Antibody Fv variants against small, acid-soluble spore protein H

The target was small, acid-soluble spore protein H from Bacillales, possibly a single domain of it.

Target sequence: MNTQRAKEIAESPRMIHVTYNGMPIFIQHVDEEQDMARIYPLDNPEHEQEVPVRQLKEENKEHF

Starting Fv, with its heavy and light chains each numbered sequentially: VH: QVQLVQSGAEVKKPGASVKVSCKASGYTLTDFVMHWVRQAPGQGLEWMGYIIPIYGFIKYNEKFKGKATMTSDTSASTAYMELSSLRSDDTAVYYCARNRNLRTGLNYWGQGTTVTVSS VL: DIVMTQSPSTLSASVGDRVTITCKASQSISNYLAWYQQKPGKAPKLLISDASSLASGVPSRFSGSGSGTEFTLTISSLQPDDFATYFCQQYRKLPFTFGQGTKLEIK

The two are predicted to dock like this:
């Protein structure tokens, strides 16, 4: 996804479904200057990591 | 008008089980995380676990693993928590509570369900 | 488990007073801390998320500060509606844990 969309998702009042390499994650923070996001897995929220925003994929609820 | 409406009070004997329901209205159950929190009489709050209905992901506080079973029914907009092999120290008020992600405060709470276990 | 320790356990104050409640974590939780108000027979109510972010509909006399291991909840001018028990909660590490509570009594 692009950085603008990632920032919109991070600020959303509801959970938007996003994956990183097929793993469901939450976007904690978006660094617009570096196009990086701090994310964590929904099933293991202790494990934050920073990843390129372009490697994040917004998912449709219909696929679950 | 987000609401979490829980099932009514229960009185149980030791060894029985109970299933508490938490019906969500005013929002889509699969857009949020549901937590369960208990409060024993005159005591503080204990986090029991969460369920993420869209994925079916469940995490239990290890203290309640084997005691509590969390489920959800998205078509009924309802989360459930079942407590098995009840003992007197399971007597508490049980709350469902919701947030949009795991690392925020719990901004909506059910009214609580009192479960009393007495011999 | 991360132990959350609140102080004081009980606090007596008058309407109009400035009140401060402290929550200490047994290890760093960054800013992953919430404050709740609970009145007898009622569910807890969220006051503060992320150490300092005021929840929707919460009066501005409530404020939170701190990071790492030490956090405070402040009521700048105590009102009659503010007598309650206050809890902090960490959500940095599983299991998420609450402080044991601070009972605020109005003189």
């Amino acid at each position: 996804m692009n950085t603008q969309r990632a920032k919109e998702i991070a600020e959303s009042p509801r959970m938007i479904h996003v994956t990183y390499n097929g793993m469901p994650i939450f976007i904690q923070h978006v660094d617009e200057e570096q196009d990086m996001a701090r994310i964590y897995p929904l099933d293991n929220p202790e494990h934050e990591q920073e990843v390129p925003v372009r490697q994040l994929k917004e998912e449709n609820k219909e696929h679950f | 008008q987000v609401q979490l409406v829980q099932s009514g009070a229960e009185v149980k004997k030791p060894g029985a089980s109970v299933k508490v329901s938490c019906k969500a209205s005013g929002y889509t159950l699969t857009d949020f995380v549901m937590h369960w929190v208990r409060q024993a009489p005159g005591q503080g709050l204990e986090w029991m676990g969460y369920i993420i209905p869209i994925y079916g992901f469940i995490k239990y506080n290890e203290k309640f693993k084997g005691k509590a079973t969390m489920t959800s029914d998205t078509s009924a907009s309802t989360a459930y928590m079942e407590l098995s092999s009840l003992r007197s120290d399971d007597t508490a008020v049980y709350y469902c509570a919701r947030n949009r992600n795991l690392r925020t405060g719990l901004n909506y709470w059910g009214q609580g369900t009192t479960v009393t276990v007495s011999s | 488990d991360i132990v959350m320790t609140q102080s004081p356990s009980t606090l007596s104050a008058s309407v109009g007073d400035r009140v401060t409640i402290t929550c200490k974590a047994s290890q760093s939780i960054s800013n992953y801390l919430a404050w709740y108000q609970q009145k007898p027979g009622k569910a807890p109510k969220l006051l503060i998320s992320d150490a300092s972010s005021l929840a929707s509909g919460v009066p501005s006399r409530f404020s939170g500060s701190g990071s790492g291991t030490e956090f405070t909840l402040t009521i700048s001018s105590l009102q009659p509606d503010d007598f309650a028990t206050y809890f902090c909660q960490q959500y940095r590490k599983l299991p998420f844990t609450f402080g044991q509570g601070t009972k605020l009594e109005i003189k």

All structures and binding outcomes described here were computed, not measured.

Candidate 1. Predictions for heavy Y50→K with heavy K59→H, both in CDR-H2, suggested far poorer binding than the starting design. Heavy Y50 had hydrogen-bonded to the backbone of target L42, while heavy K59 had only grazed target D43. The variant could not be placed reliably on the target, so loss of the tyrosine's bond was only a possible cause.

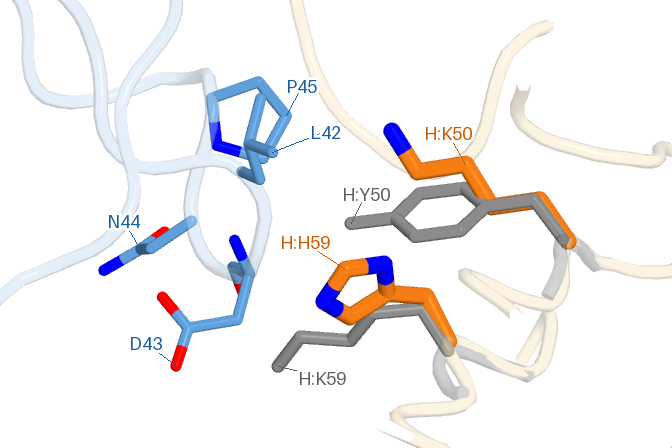
Heavy Y50→K and K59→H, laid onto the earlier design's pose near target L42, D43 and P45, with old side chains gray, new ones orange and target residues blue. Dashes in these pictures mark polar contacts in a single prediction; the discussion ignores those that don't recur across predictions.

Candidate 2. The predicted effect of heavy D31→K in CDR-H1 with heavy Y55→F in CDR-H2 was strongly unfavorable. Heavy D31 had packed against target R14 and formed a salt bridge with target K61, and heavy Y55 had hydrogen-bonded to target H17. Lysine may have been repelled by the two basic residues, and phenylalanine lacks tyrosine's hydroxyl, but no trustworthy pose emerged to support either explanation.

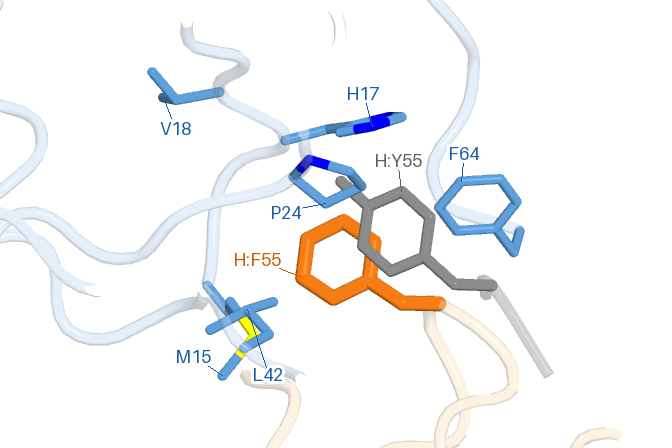
Heavy Y55→F near target H17, P24, L42 and F64.

Candidate 3. Heavy Y55→L was classed as roughly neutral for predicted affinity. Leucine still lay against target H17, but gave up the hydrogen bond to it and the packing with target P24, L42 and F64. The tyrosine thus seemed dispensable, though new light-chain contacts with target P45 and E46 may have compensated. The starting design remained the best design so far.

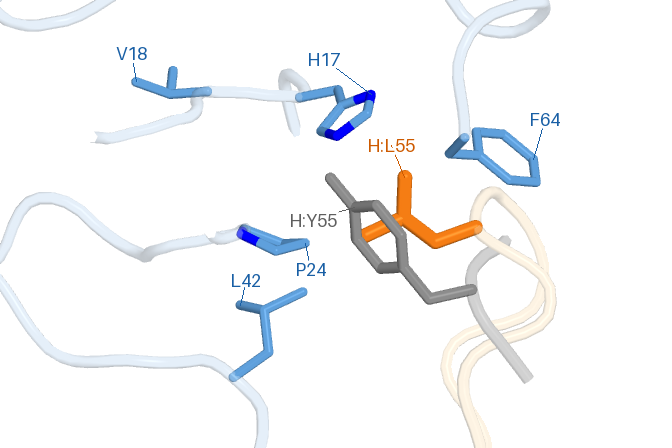
Heavy Y55→L near target H17, P24, L42 and F64.

Candidate 4. The binder bearing heavy R103→P in CDR-H3 was expected to hold the target less well than the best design so far. Arginine had packed against target Y40, hydrogen-bonded to the backbone of target P45 and formed a salt bridge with target E48. Proline's side chain can supply neither polar interaction, a plausible cost, although the variant's pose was too uncertain to interpret.

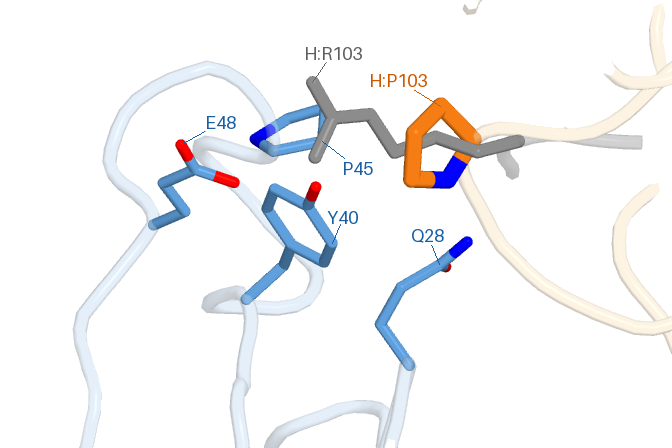
Heavy R103→P near target Y40, P45 and E48.

Candidate 5. Heavy T30→Q in CDR-H1 with heavy I54→L in CDR-H2 outperformed the best design so far in predicted binding, and both were carried forward. The threonine had only skimmed the target, and glutamine made no lasting contact. Leucine kept isoleucine's contact with target F64 and exchanged target H17 for K61, while heavy R100 gained packing with target S12, M15 and F26. The leucine looked the likelier contributor, but the pair did not separate the two effects.

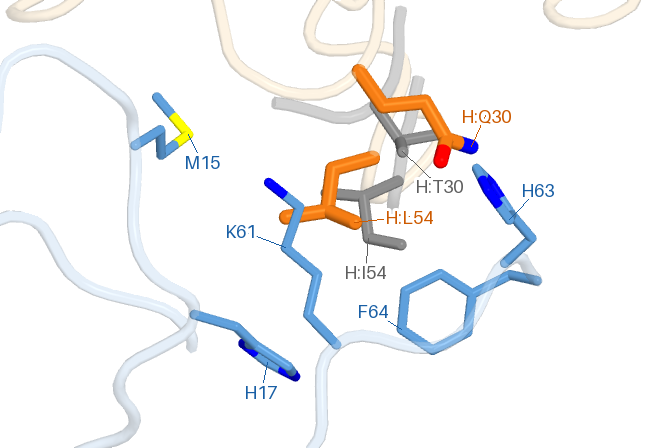
Heavy I54→L and T30→Q near target M15, H17, K61 and F64.

Candidate 6. For heavy L102→H in CDR-H3 with light R92→K in CDR-L3, the forecast was worse binding. In the starting design, the leucine had packed against target Y40, L42 and P45, with a backbone hydrogen bond to that tyrosine. Histidine packed only against target F26 and Y40, and light position 92 stayed marginal with either residue. The more polar histidine may have suited this largely hydrophobic patch less well.

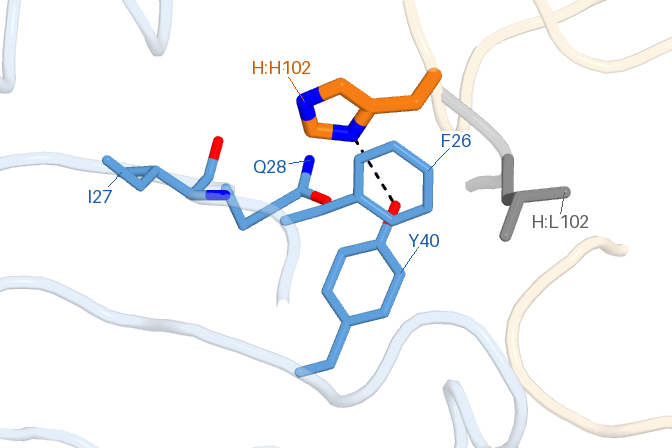
Heavy L102→H near target F26, Q28 and Y40, with the old binder laid onto the new pose.

Candidate 7. Modelling heavy Y50→W suggested poorer binding. Tryptophan preserved the packing against target P45 but lost the hydrogen bond to the backbone of target L42. A larger ring apparently could not replace a well-placed hydroxyl, a reading also consistent with the lysine in candidate 1.

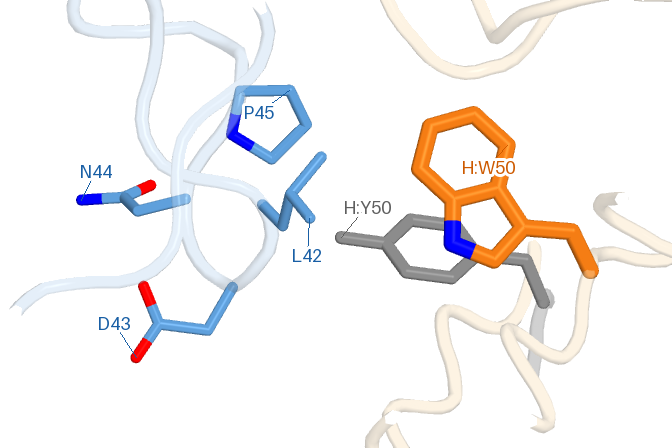
Heavy Y50→W near target L42, D43 and P45.

Candidate 8. The computed effect of heavy R100→N in CDR-H3 was unfavorable. Arginine had hydrogen-bonded to the backbone of target A10 and S12, and packed along target S12 through M15 and against F26. Asparagine merely brushed target P13 and F26. Although it can also donate hydrogen bonds, it was probably too short to span this loop.

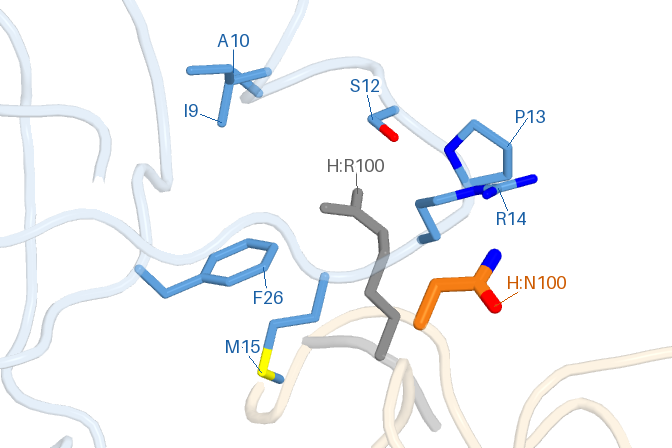
Heavy R100→N near target A10, S12, P13, M15 and F26.

Candidate 9. Heavy N107→D in CDR-H3 was predicted to be strongly affinity-enhancing and was carried forward. Neither residue made steady contact with the target, so direct contacts did not explain the gain. Elsewhere, heavy I52 picked up target F26 and heavy L54 picked up target M15, while heavy F32 lost its packing with target P13 and R14. The new charge may have altered how the binder's loops sat, but that was conjecture.

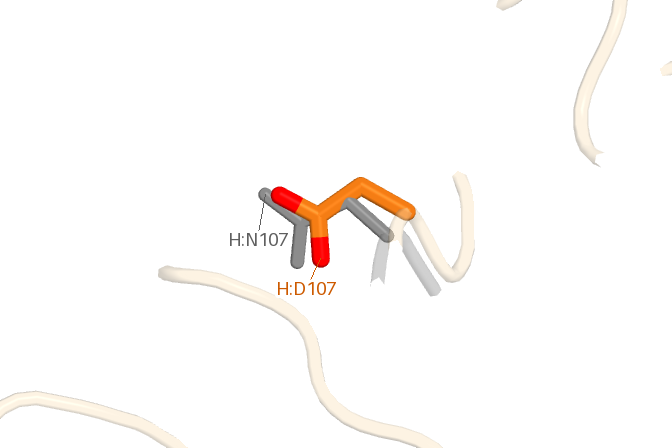
Heavy N107→D, with no target residue close enough to be drawn.

Candidate 10. The binder bearing heavy I52→F in CDR-H2 and light R92→N was expected to bind far worse than the best design so far. Phenylalanine retained isoleucine's contacts with target M15 and L42 but lost target F26. Light R92, which by now packed against target E46 and hydrogen-bonded to its backbone, gave way to an asparagine that scarcely reached it. Excess bulk at the first site, lost reach at the second, or both could have been responsible.

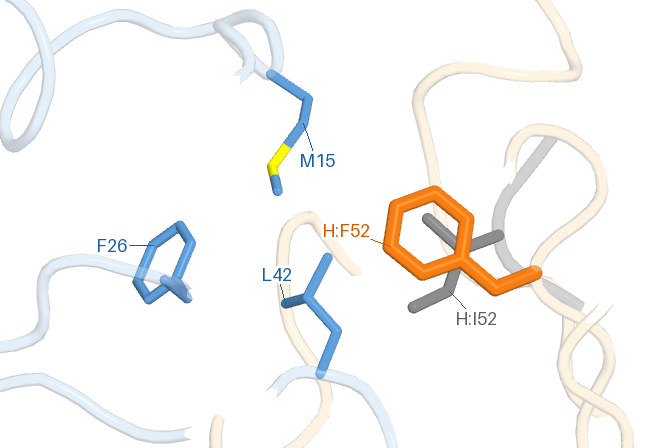
Heavy I52→F near target M15, F26 and L42.

Candidate 11. Heavy Y55→N with heavy R103→F fell far below the best design so far in predicted binding. Asparagine surrendered the tyrosine's packing with target H17, P24 and L42. Phenylalanine rested against target Q28 and Y40 but lacked arginine's salt bridge to target E48 and hydrogen bond to the backbone of target P45. As in candidate 4, those polar links seemed to matter, though here the other mutation could have shared the blame.

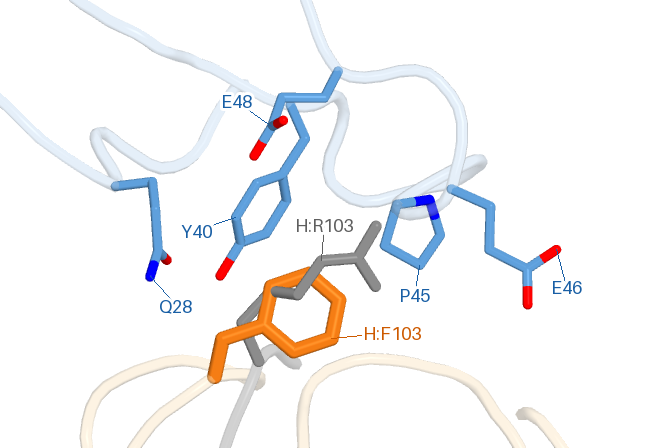
Heavy R103→F near target Q28, Y40, P45 and E48.

Candidate 12. For heavy Q30→T with heavy Y55→L, the forecast was better binding, and both were kept. The restored threonine, like the glutamine, only grazed the target. Leucine held target H17 but released P24 and L42, while heavy L54 gained target I16, heavy L102 gained target L42 and light Y32 gained packing with target E48. The surrounding residues may have settled more closely. Because heavy Y55→L alone had been neutral in candidate 3, any benefit from it probably depended on the rest of the sequence.

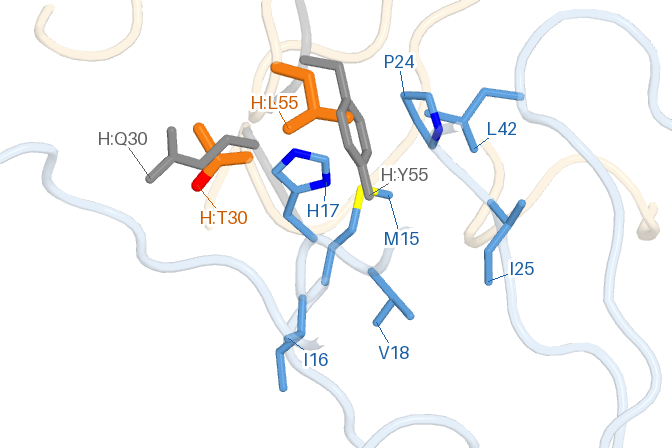
Heavy Y55→L and Q30→T near target M15, I16, H17, P24 and L42.

Candidate 13. Predictions for heavy F32→P in CDR-H1 with heavy L54→I suggested far poorer binding. Heavy position 32 hardly met the target with either residue, but neighboring heavy D31 lost its packing with target R14 and its hydrogen bond to the backbone of target M15. Isoleucine kept target M15 but lost I16. Proline may have distorted CDR-H1, although its effect could not be separated from the isoleucine's.

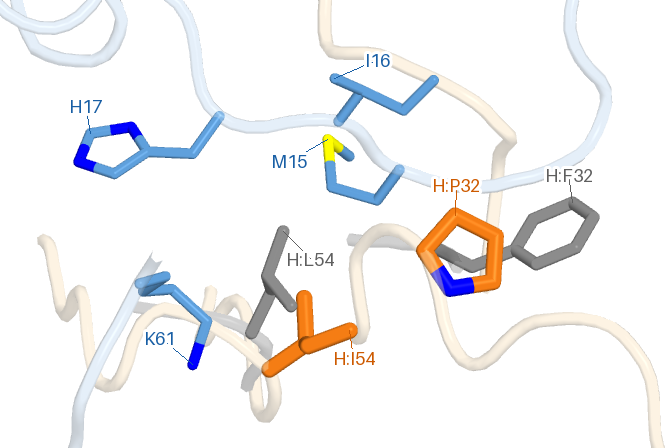
Heavy L54→I and F32→P near target M15, I16 and H17.

Candidate 14. The modelled effect of heavy L54→T was unfavorable. Leucine had packed against target M15 and I16, whereas threonine found no steady partner. This single mutation suggested that the position needed nonpolar reach, which the smaller, more polar threonine lacked.

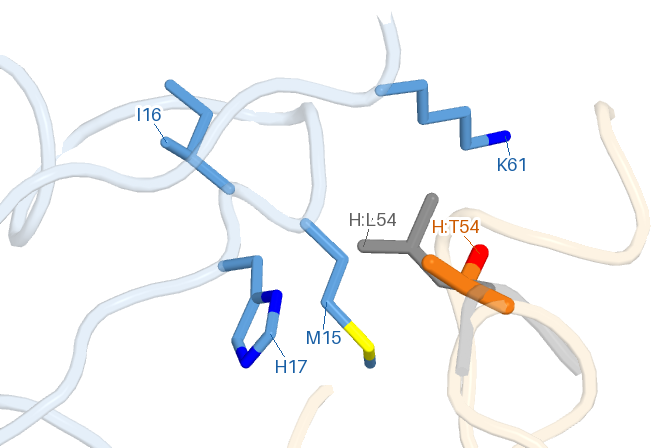
Heavy L54→T near target M15, I16 and H17.

Candidate 15. Heavy F57→G with heavy K59→N, both in CDR-H2, was predicted to be strongly affinity-reducing. Glycine removed the ring that had covered target L42 and D43. Asparagine hydrogen-bonded to the backbone of target D43, a residue lysine had only brushed, but this apparently did not offset the lost packing or the flexibility glycine can introduce.

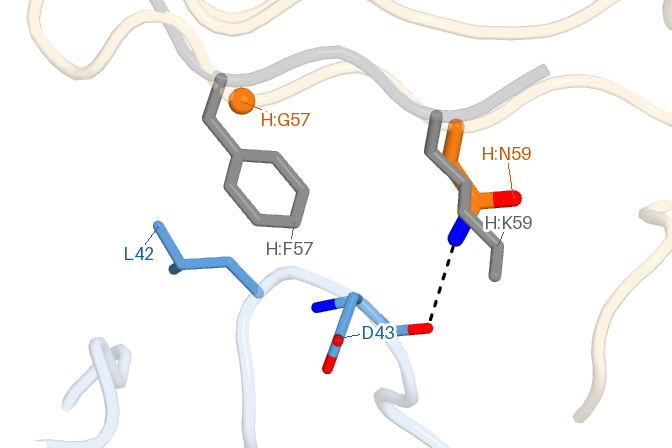
Heavy F57→G and K59→N near target L42 and D43.

Candidate 16. The binder bearing heavy I52→A and heavy R103→N was expected to hold the target far less well than the best design so far. Isoleucine had packed against target M15, F26 and L42, whereas alanine kept only a faint contact with the methionine. Asparagine packed against target Y40 and bonded to it through its own backbone, but lost arginine's links to target P45 and E48. Either shortened side chain could have caused the drop.

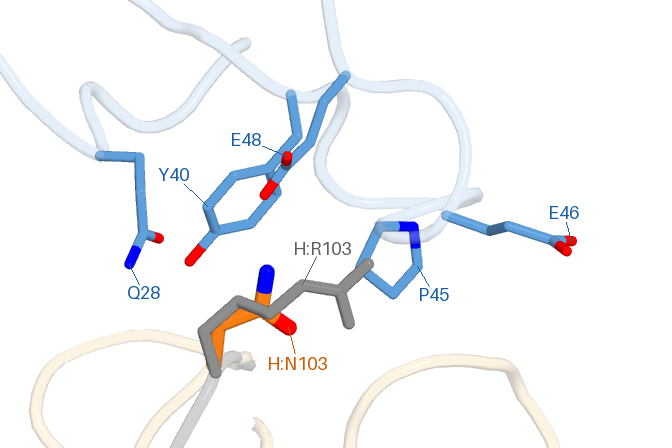
Heavy R103→N near target Y40, P45 and E48.

The best design overall was candidate 12, which differed from the start by heavy I54→L, Y55→L and N107→D, heavy position 30 having returned to threonine. It was predicted to bind far better than the starting design, and its interface was modelled with confidence.

Final sequence: VH: QVQLVQSGAEVKKPGASVKVSCKASGYTLTDFVMHWVRQAPGQGLEWMGYIIPLLGFIKYNEKFKGKATMTSDTSASTAYMELSSLRSDDTAVYYCARNRNLRTGLDYWGQGTTVTVSS VL: DIVMTQSPSTLSASVGDRVTITCKASQSISNYLAWYQQKPGKAPKLLISDASSLASGVPSRFSGSGSGTEFTLTISSLQPDDFATYFCQQYRKLPFTFGQGTKLEIK

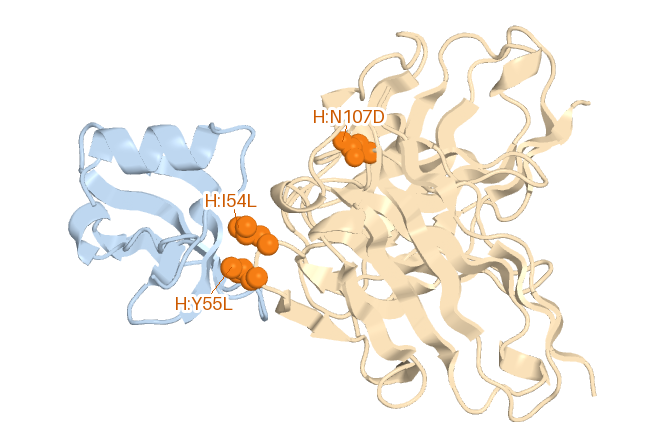
The whole final complex, with the target pale blue, the binder pale orange and the side chains that differ from the start as orange spheres.

Taken together, the predictions favored hydrophobic side chains of the appropriate size over the target's nonpolar surface. Heavy I52 met target M15, F26 and L42, heavy L54 met target M15 and I16, heavy F57 covered target L42 and D43, and heavy L102 lay against target F26, Y40, L42 and P45. At heavy position 55, beside target H17, leucine sufficed.

They also favored polar groups with enough reach: heavy Y50 to the backbone of target L42, heavy R100 to the target backbone around S12, and heavy R103 to target E48 and the backbone of P45. In the final model, acidic heavy D31 paired with target R14, while light Y32 and CDR-L3 engaged target Q28, P45, E46 and E48. Aspartate was strongly preferred over asparagine at heavy position 107, despite making no steady target contact.

The clearest things to avoid, judging from single mutations, were trading either CDR-H3 arginine for a short uncharged residue, replacing heavy Y50 with tryptophan, and making heavy L54 small and polar. With less certainty, because the mutations came in pairs, the predictions also disfavored a positive charge at heavy 31, proline at heavy 32, a much larger or smaller residue at heavy 52, glycine at heavy 57 and histidine at heavy 102.